The surface we are looking at is mostly helical, a stretch of nonpolar side chains edged by polar ones, with a loop at either end. It belongs to pyrroline-5-carboxylate reductase from Gammaproteobacteria, and a 72-residue minibinder covers it with two helices and an opening loop.

Here is the target: MARYAVEQESGINNIIAAAGSSPAYFFLFMEAMQKEAQAQGFSEETARELVQQSALGAAQMVVANPQLDLETLRAQVTSKGGTTAQAIETFKDHKLPDTVSAAMRAAIKRAEEMESLF

And here is the starting binder: SAFAGLPEEQLRENLRIASETARRLSEIGERAMRAEGSGEIRRRIAAFVALLRDPFRQLAGLAAQELIRKAQ

Predicted starting complex, target first:
Amino acid sequence: MARYAVEQESGINNIIAAAGSSPAYFFLFMEAMQKEAQAQGFSEETARELVQQSALGAAQMVVANPQLDLETLRAQVTSKGGTTAQAIETFKDHKLPDTVSAAMRAAIKRAEEMESLF
Amino acid sequence: SAFAGLPEEQLRENLRIASETARRLSEIGERAMRAEGSGEIRRRIAAFVALLRDPFRQLAGLAAQELIRKAQ
């Protein structure tokens, strides 16, 4: 009884934390960028280093500017007709925001299902 | 600009983060290019590095310009 109560509570907390703030989503995105760089011919080491340094810089800018929304920060580095603008339009055309929403809702639903099993 | 009106301390932090990120990306690219004998591969590395780095150079420039404006 005590073991099940502790495991259920700990498991629910871990699942909720993972669904709400999961670093796995960011790891997956960086992995996709790394695989594309490797497909372009970069070594695994170089691709990994470039991707992780870029992600770190982006996250640090977000943390340093809590009063600026993310859309504003993104716009600052998205010149019209530039390469970033083209990539952002491609993400939007492929419904990246909807995909993120669906993924996070699926994780939350699974956490709720696991809570009801106990 | 999005940095207009930000406190000087925050502008200096933005400049530090963006400049250091751009510097590290350039260093990674230079190391990778030294390891490549092919001019075509080196050009692709330089292009990919610029794609990742140039937004941070732009942010660093924005912070620096705003700091200069505040000092006047």

Every structure and binding effect we discuss is a computed prediction, and none is measured. We compare each variant with the best design so far, which we call the template.

## Variant 1: Q65E

We begin on the binder's second helix, where Q65 has no steady contact with the target. The predicted outcome of Q65E is no real change in binding. The glutamate finds no partner either, which probably explains why its charge is tolerated. We keep the starting template.

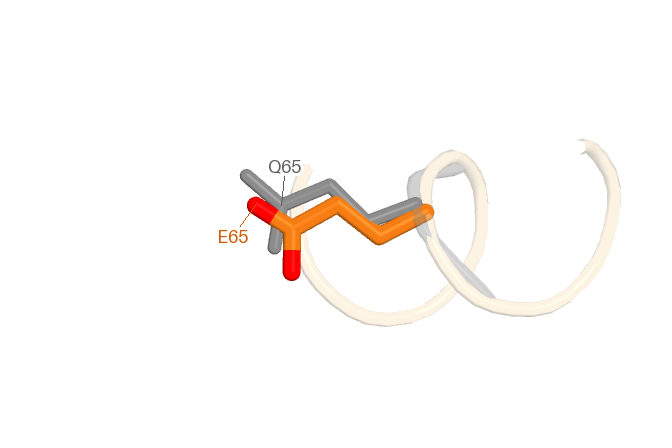
Q65E, with the old side chain gray and the new one orange; target residues, blue in close-ups, are too distant to appear. Dashes in these pictures mark polar contacts in a single prediction; the text follows the consensus of the predictions, so the two can differ.

## Variant 2: F56D

Next, aspartate replaces F56, whose ring reaches from the second helix to the target's S54, G57 and A58. For F56D, the prediction is weakened binding. The aspartate makes no steady contact. Small target residues leave a shallow surface that a ring can cover, and a short, charged side chain presumably cannot. The template stays.

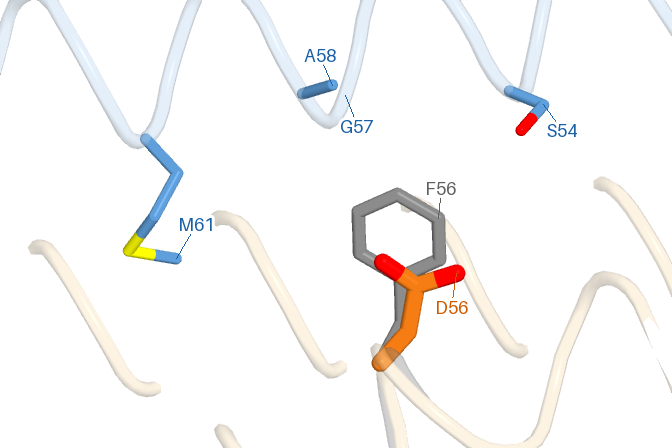
F56D beside target residues S54, G57, A58 and M61.

## Variant 3: L52F and F56A

Now that same ring becomes alanine, while the binder's L52, which touches target L50, becomes phenylalanine. In this variant, the binder's modelled hold is weaker. F52 reaches the target's M33, L50, V51 and S54, but A56 has no steady contact. A ring at 52 apparently cannot make up for the one removed at 56, though the changes are not separated here. We keep neither.

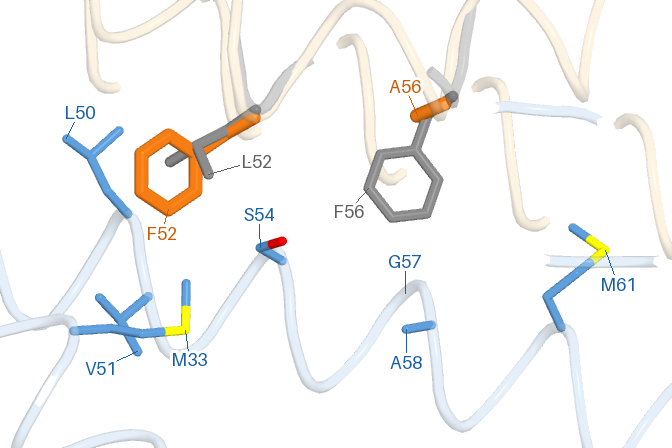
L52F and F56A with target residues including M33, L50, S54 and G57.

## Variant 4: L52M and F56P

At the same positions, we put methionine against target L50 and proline in place of the ring over G57. Of the two designs, the template is the better predicted binder. M52 still touches L50, while P56 loses the ring's contacts and may also strain the helix. Removing F56 is the common thread in these last variants, and so the likeliest cause.

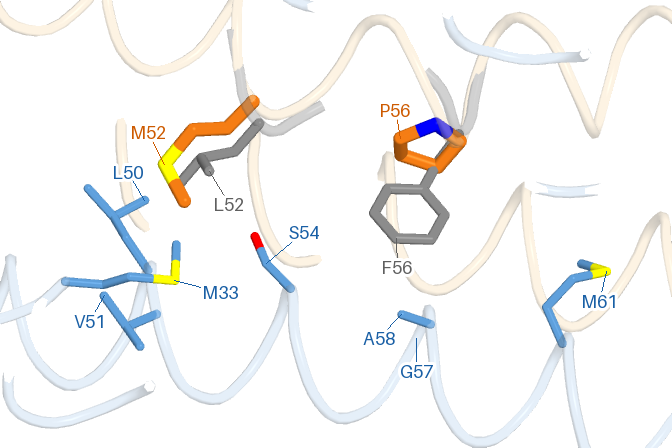
L52M and F56P with target residues including L50, S54, G57 and A58.

## Variant 5: M33I and G61R

Here we change the binder's M33, on the first helix, and G61, on the second. Neither touches the target steadily. There is reason to expect that this pair makes binding stronger. The new residues make no steady contact either, but elsewhere binder A2, L25 and I41 pick up target L68, S54 and G41, respectively, while binder V49 leaves L50. The effect may be indirect; the contacts do not tell us which change matters. Both go into the template.

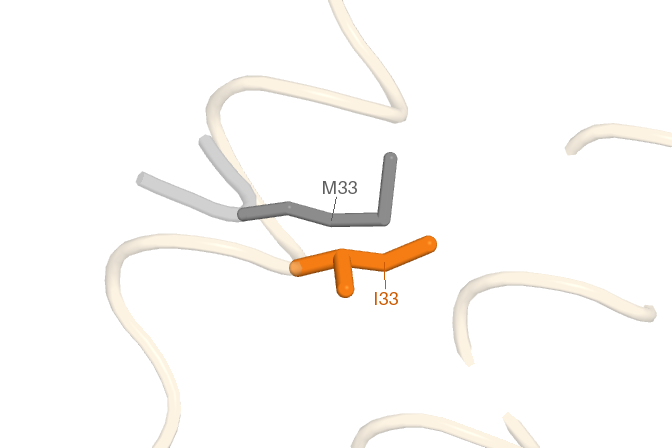
M33I, with no target residue near enough to draw.

## Variant 6: L25I and I28F

On the first helix, L25 lies against the target's L50, Q53 and S54, and I28 against E49 and L50. The predicted outcome of L25I with I28F is a large loss of binding. Both positions keep their partners, and F28 even adds Q53, but binder A2, I41 and F48 lose contacts. Perhaps the bulkier ring shifts how the binder sits. We drop both changes.

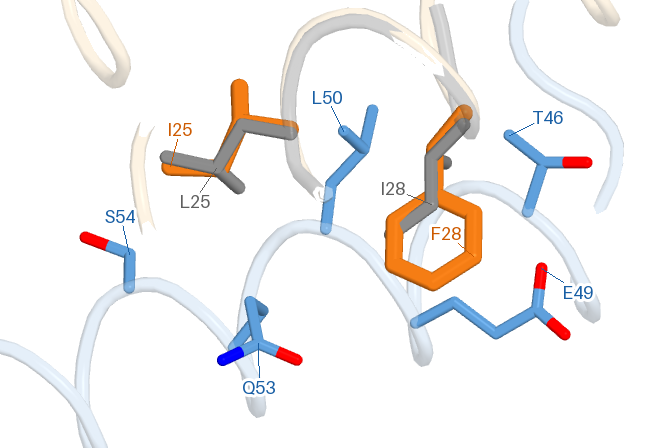
L25I and I28F facing target residues T46, E49, L50, Q53 and S54.

## Variant 7: F48Y

On the second helix, F48 nestles among the target's E36, A37, Q40, F42 and L50. Tyrosine adds just a hydroxyl. For F48Y, the computed verdict is weaker binding than the template's. The ring keeps A37, F42 and L50 but loses E36 and Q40, suggesting that the polar tip is hard to accommodate here. Phenylalanine stays.

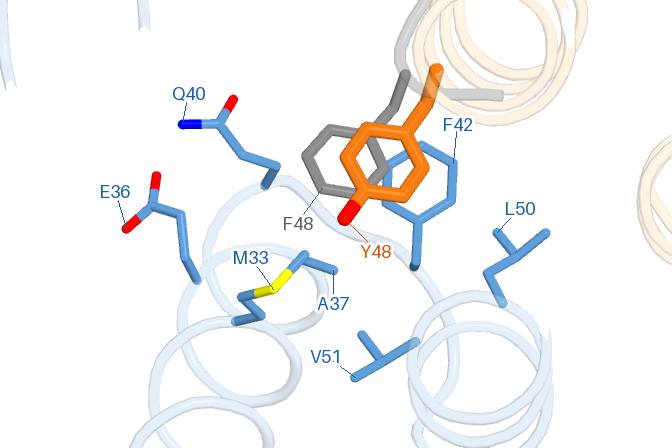
F48Y among target residues including E36, A37, Q40, F42 and L50.

## Variant 8: I45Q

One turn earlier, the binder's I45 rests on the target loop at G41 and F42. In the I45Q variant, the binder's predicted hold is much stronger. Glutamine keeps those contacts and adds a hydrogen bond to the backbone of G41. It is also longer and unbranched near its own backbone, so it may simply fit this loop better, whatever the bond contributes. I45Q joins the template.

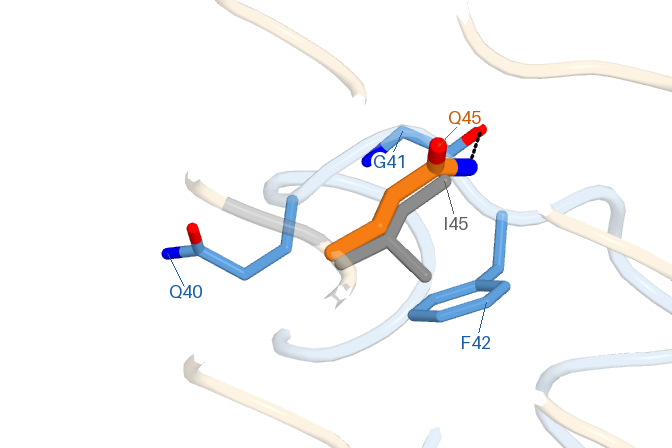
I45Q beside target residues Q40, G41 and F42.

## Variant 9: P7T and L62Q

P7, in the binder's opening loop, grazes target Q67, and L62, on the second helix, leans on Q76. Between the template and the variant with P7T and L62Q, the template is expected to bind better. Q62 forms hydrogen bonds with Q76, but T7 has no steady contact. Binder A2 loses its hydrogen bond to Q76, and binder Q10 loses those to A64 and N65. The new bonds seem not to repay the lost ones, and we keep neither change.

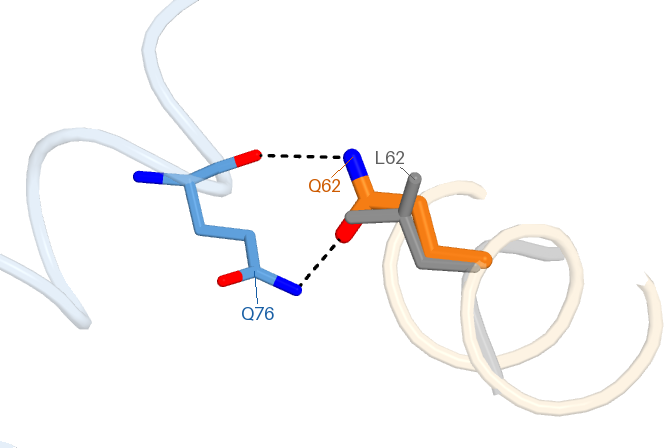
L62Q beside target residue Q76.

## Variant 10: L25I

We return to L25I, now alone, with the leucine touching target L50 and Q53. We can expect this change to make binding neither stronger nor weaker. Isoleucine trades those contacts for S54, apparently an even exchange. That points to I28F, or the combination, as the trouble in variant 6, although the template has since changed. Leucine stays.

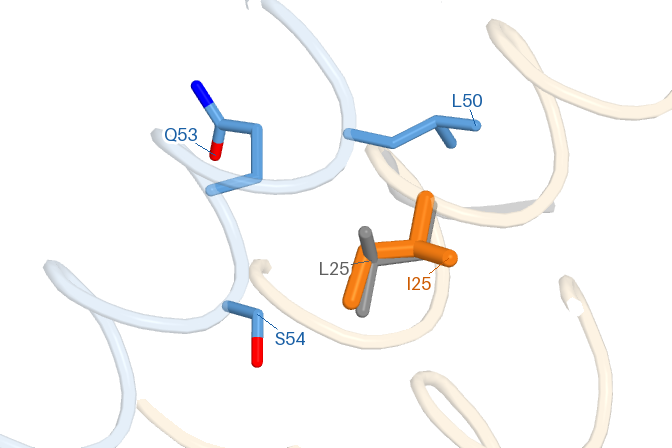
L25I with target residues L50, Q53 and S54.

## Variant 11: Q58T

Q58, on the second helix, only brushes the target's Q76. The modelled outcome of Q58T is essentially unchanged binding. Threonine touches Q76 just as lightly, so this side chain probably contributes little. The template stands.

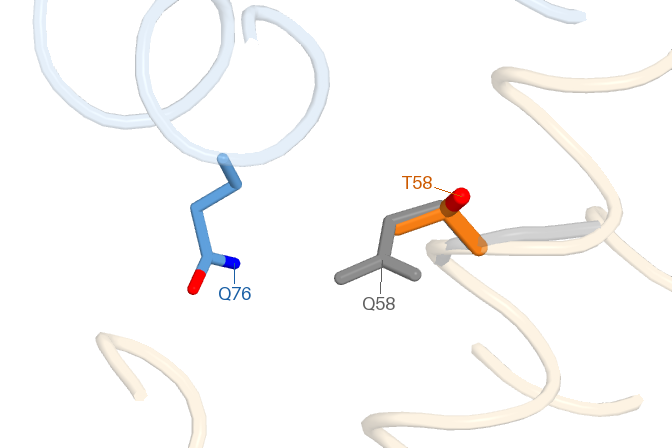
Q58T near target residue Q76.

## Variant 12: A4G and Q45M

Glycine replaces the binder's A4, a loop residue with no steady contact, and methionine replaces Q45, which lies on target G41 and F42 and hydrogen bonds to G41. The prediction for this pair is binding on a par with the template. G4 has no steady partner, and M45 stays against the target loop without the hydrogen bond. Unless A4G hides a loss, reach and flexibility seem to matter more at 45 than that bond. We retain A4 and Q45.

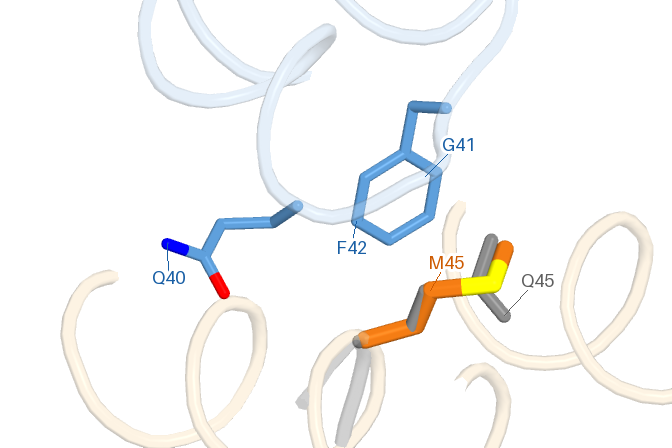
Q45M beside target residues Q40, G41 and F42.

## Variant 13: R31D and L59P

R31, on the first helix, forms a salt bridge with target E49, while L59, on the second, touches M61 and V77. With R31D and L59P, the binder's computed hold is weaker. D31 loses the bridge and carries the same charge as E49. P59 keeps its neighbours, but proline tends to distort a helix. Either change could be responsible, and neither goes forward.

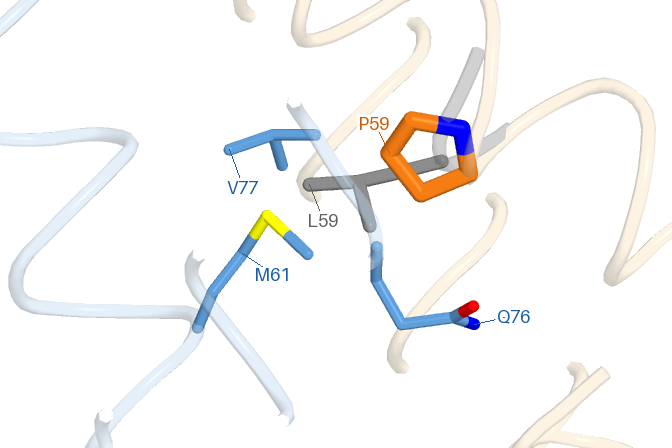
L59P with target residues M61, Q76 and V77.

## Variant 14: A4S

Back in the opening loop, serine replaces A4, which has no steady target contact. Of the template and the A4S variant, neither is predicted to bind better. The hydroxyl finds no lasting partner on the target, consistent with a position outside the interface. We keep alanine.

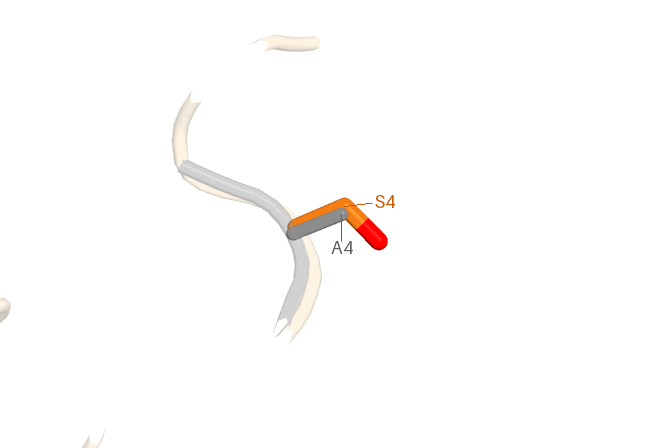
A4S, with no target residue close enough to show.

## Variant 15: S19A

S19 sits on the first helix, also without a steady target contact. S19A is expected to leave binding about where it is. Alanine generally favors helices, but it adds no contact here, and the template remains.

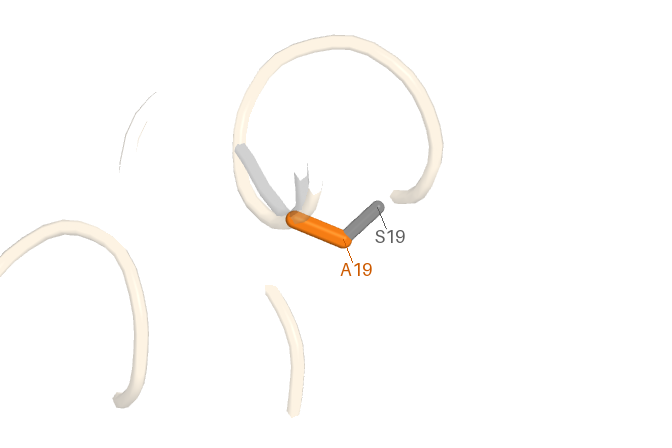
S19A, with no target residue within drawing distance.

## Variant 16: F48D and L62M

Aspartate now replaces the binder's F48, which touches target E36, A37, Q40 and F42, and methionine replaces L62, against Q76. The predicted outcome is a large loss of binding. M62 still meets Q76, but D48 keeps only Q40 and F42, and binder A2 loses its contact with L68 and its hydrogen bond to Q76. Exchanging a well-surrounded ring for a charge near target E36 is the likelier cause, though F48D is not tested alone. We keep neither change.

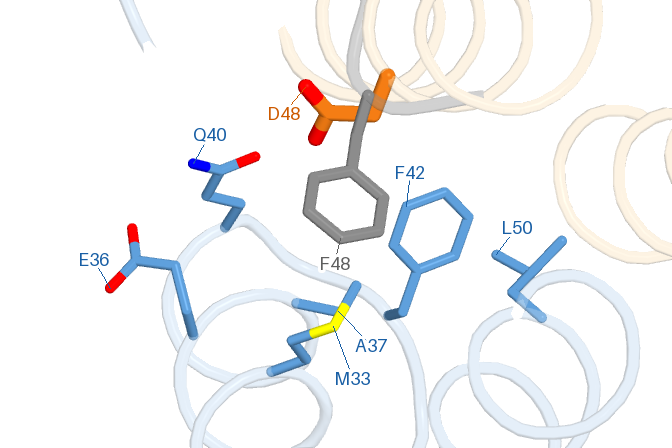
F48D among target residues M33, E36, A37, Q40, F42 and L50.

## The design and its target

Our best design is variant 8, which carries M33I, I45Q and G61R and is predicted to bind far better than the start, with a confidently modelled interface.

Here is its sequence: SAFAGLPEEQLRENLRIASETARRLSEIGERAIRAEGSGEIRRRQAAFVALLRDPFRQLARLAAQELIRKAQ

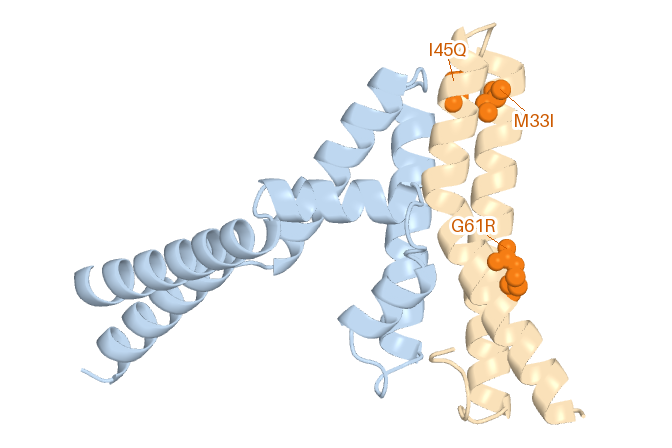
The final complex, with the target pale blue, the binder pale orange and the side chains changed by M33I, I45Q and G61R as orange spheres.

So what does this target want? The predictions favor phenylalanine at binder position 56, over the target's S54, G57 and A58, and at 48, beside A37 and F42. At 45, they favor a long, flexible side chain against the target's G41 and F42: glutamine, or apparently methionine. They also favor binder I33 and R61 as a pair, for reasons the contacts leave unclear.

Around that core, the evidence comes mostly from paired changes. It supports keeping aliphatic side chains at binder positions 25, 28, 52, 59 and 62, arginine at 31 opposite target E49, and the hydrogen bonds made by binder A2 and Q10. Positions 4, 19, 58 and 65 tolerate the modest changes tried.

The predictions argue against removing the ring at 56 or adding polarity at 48 and, less certainly, against extra bulk at 28 or proline in the second helix. And when a change adds a contact, look at the rest of the interface, because several variants here gain locally and are still predicted to bind more weakly.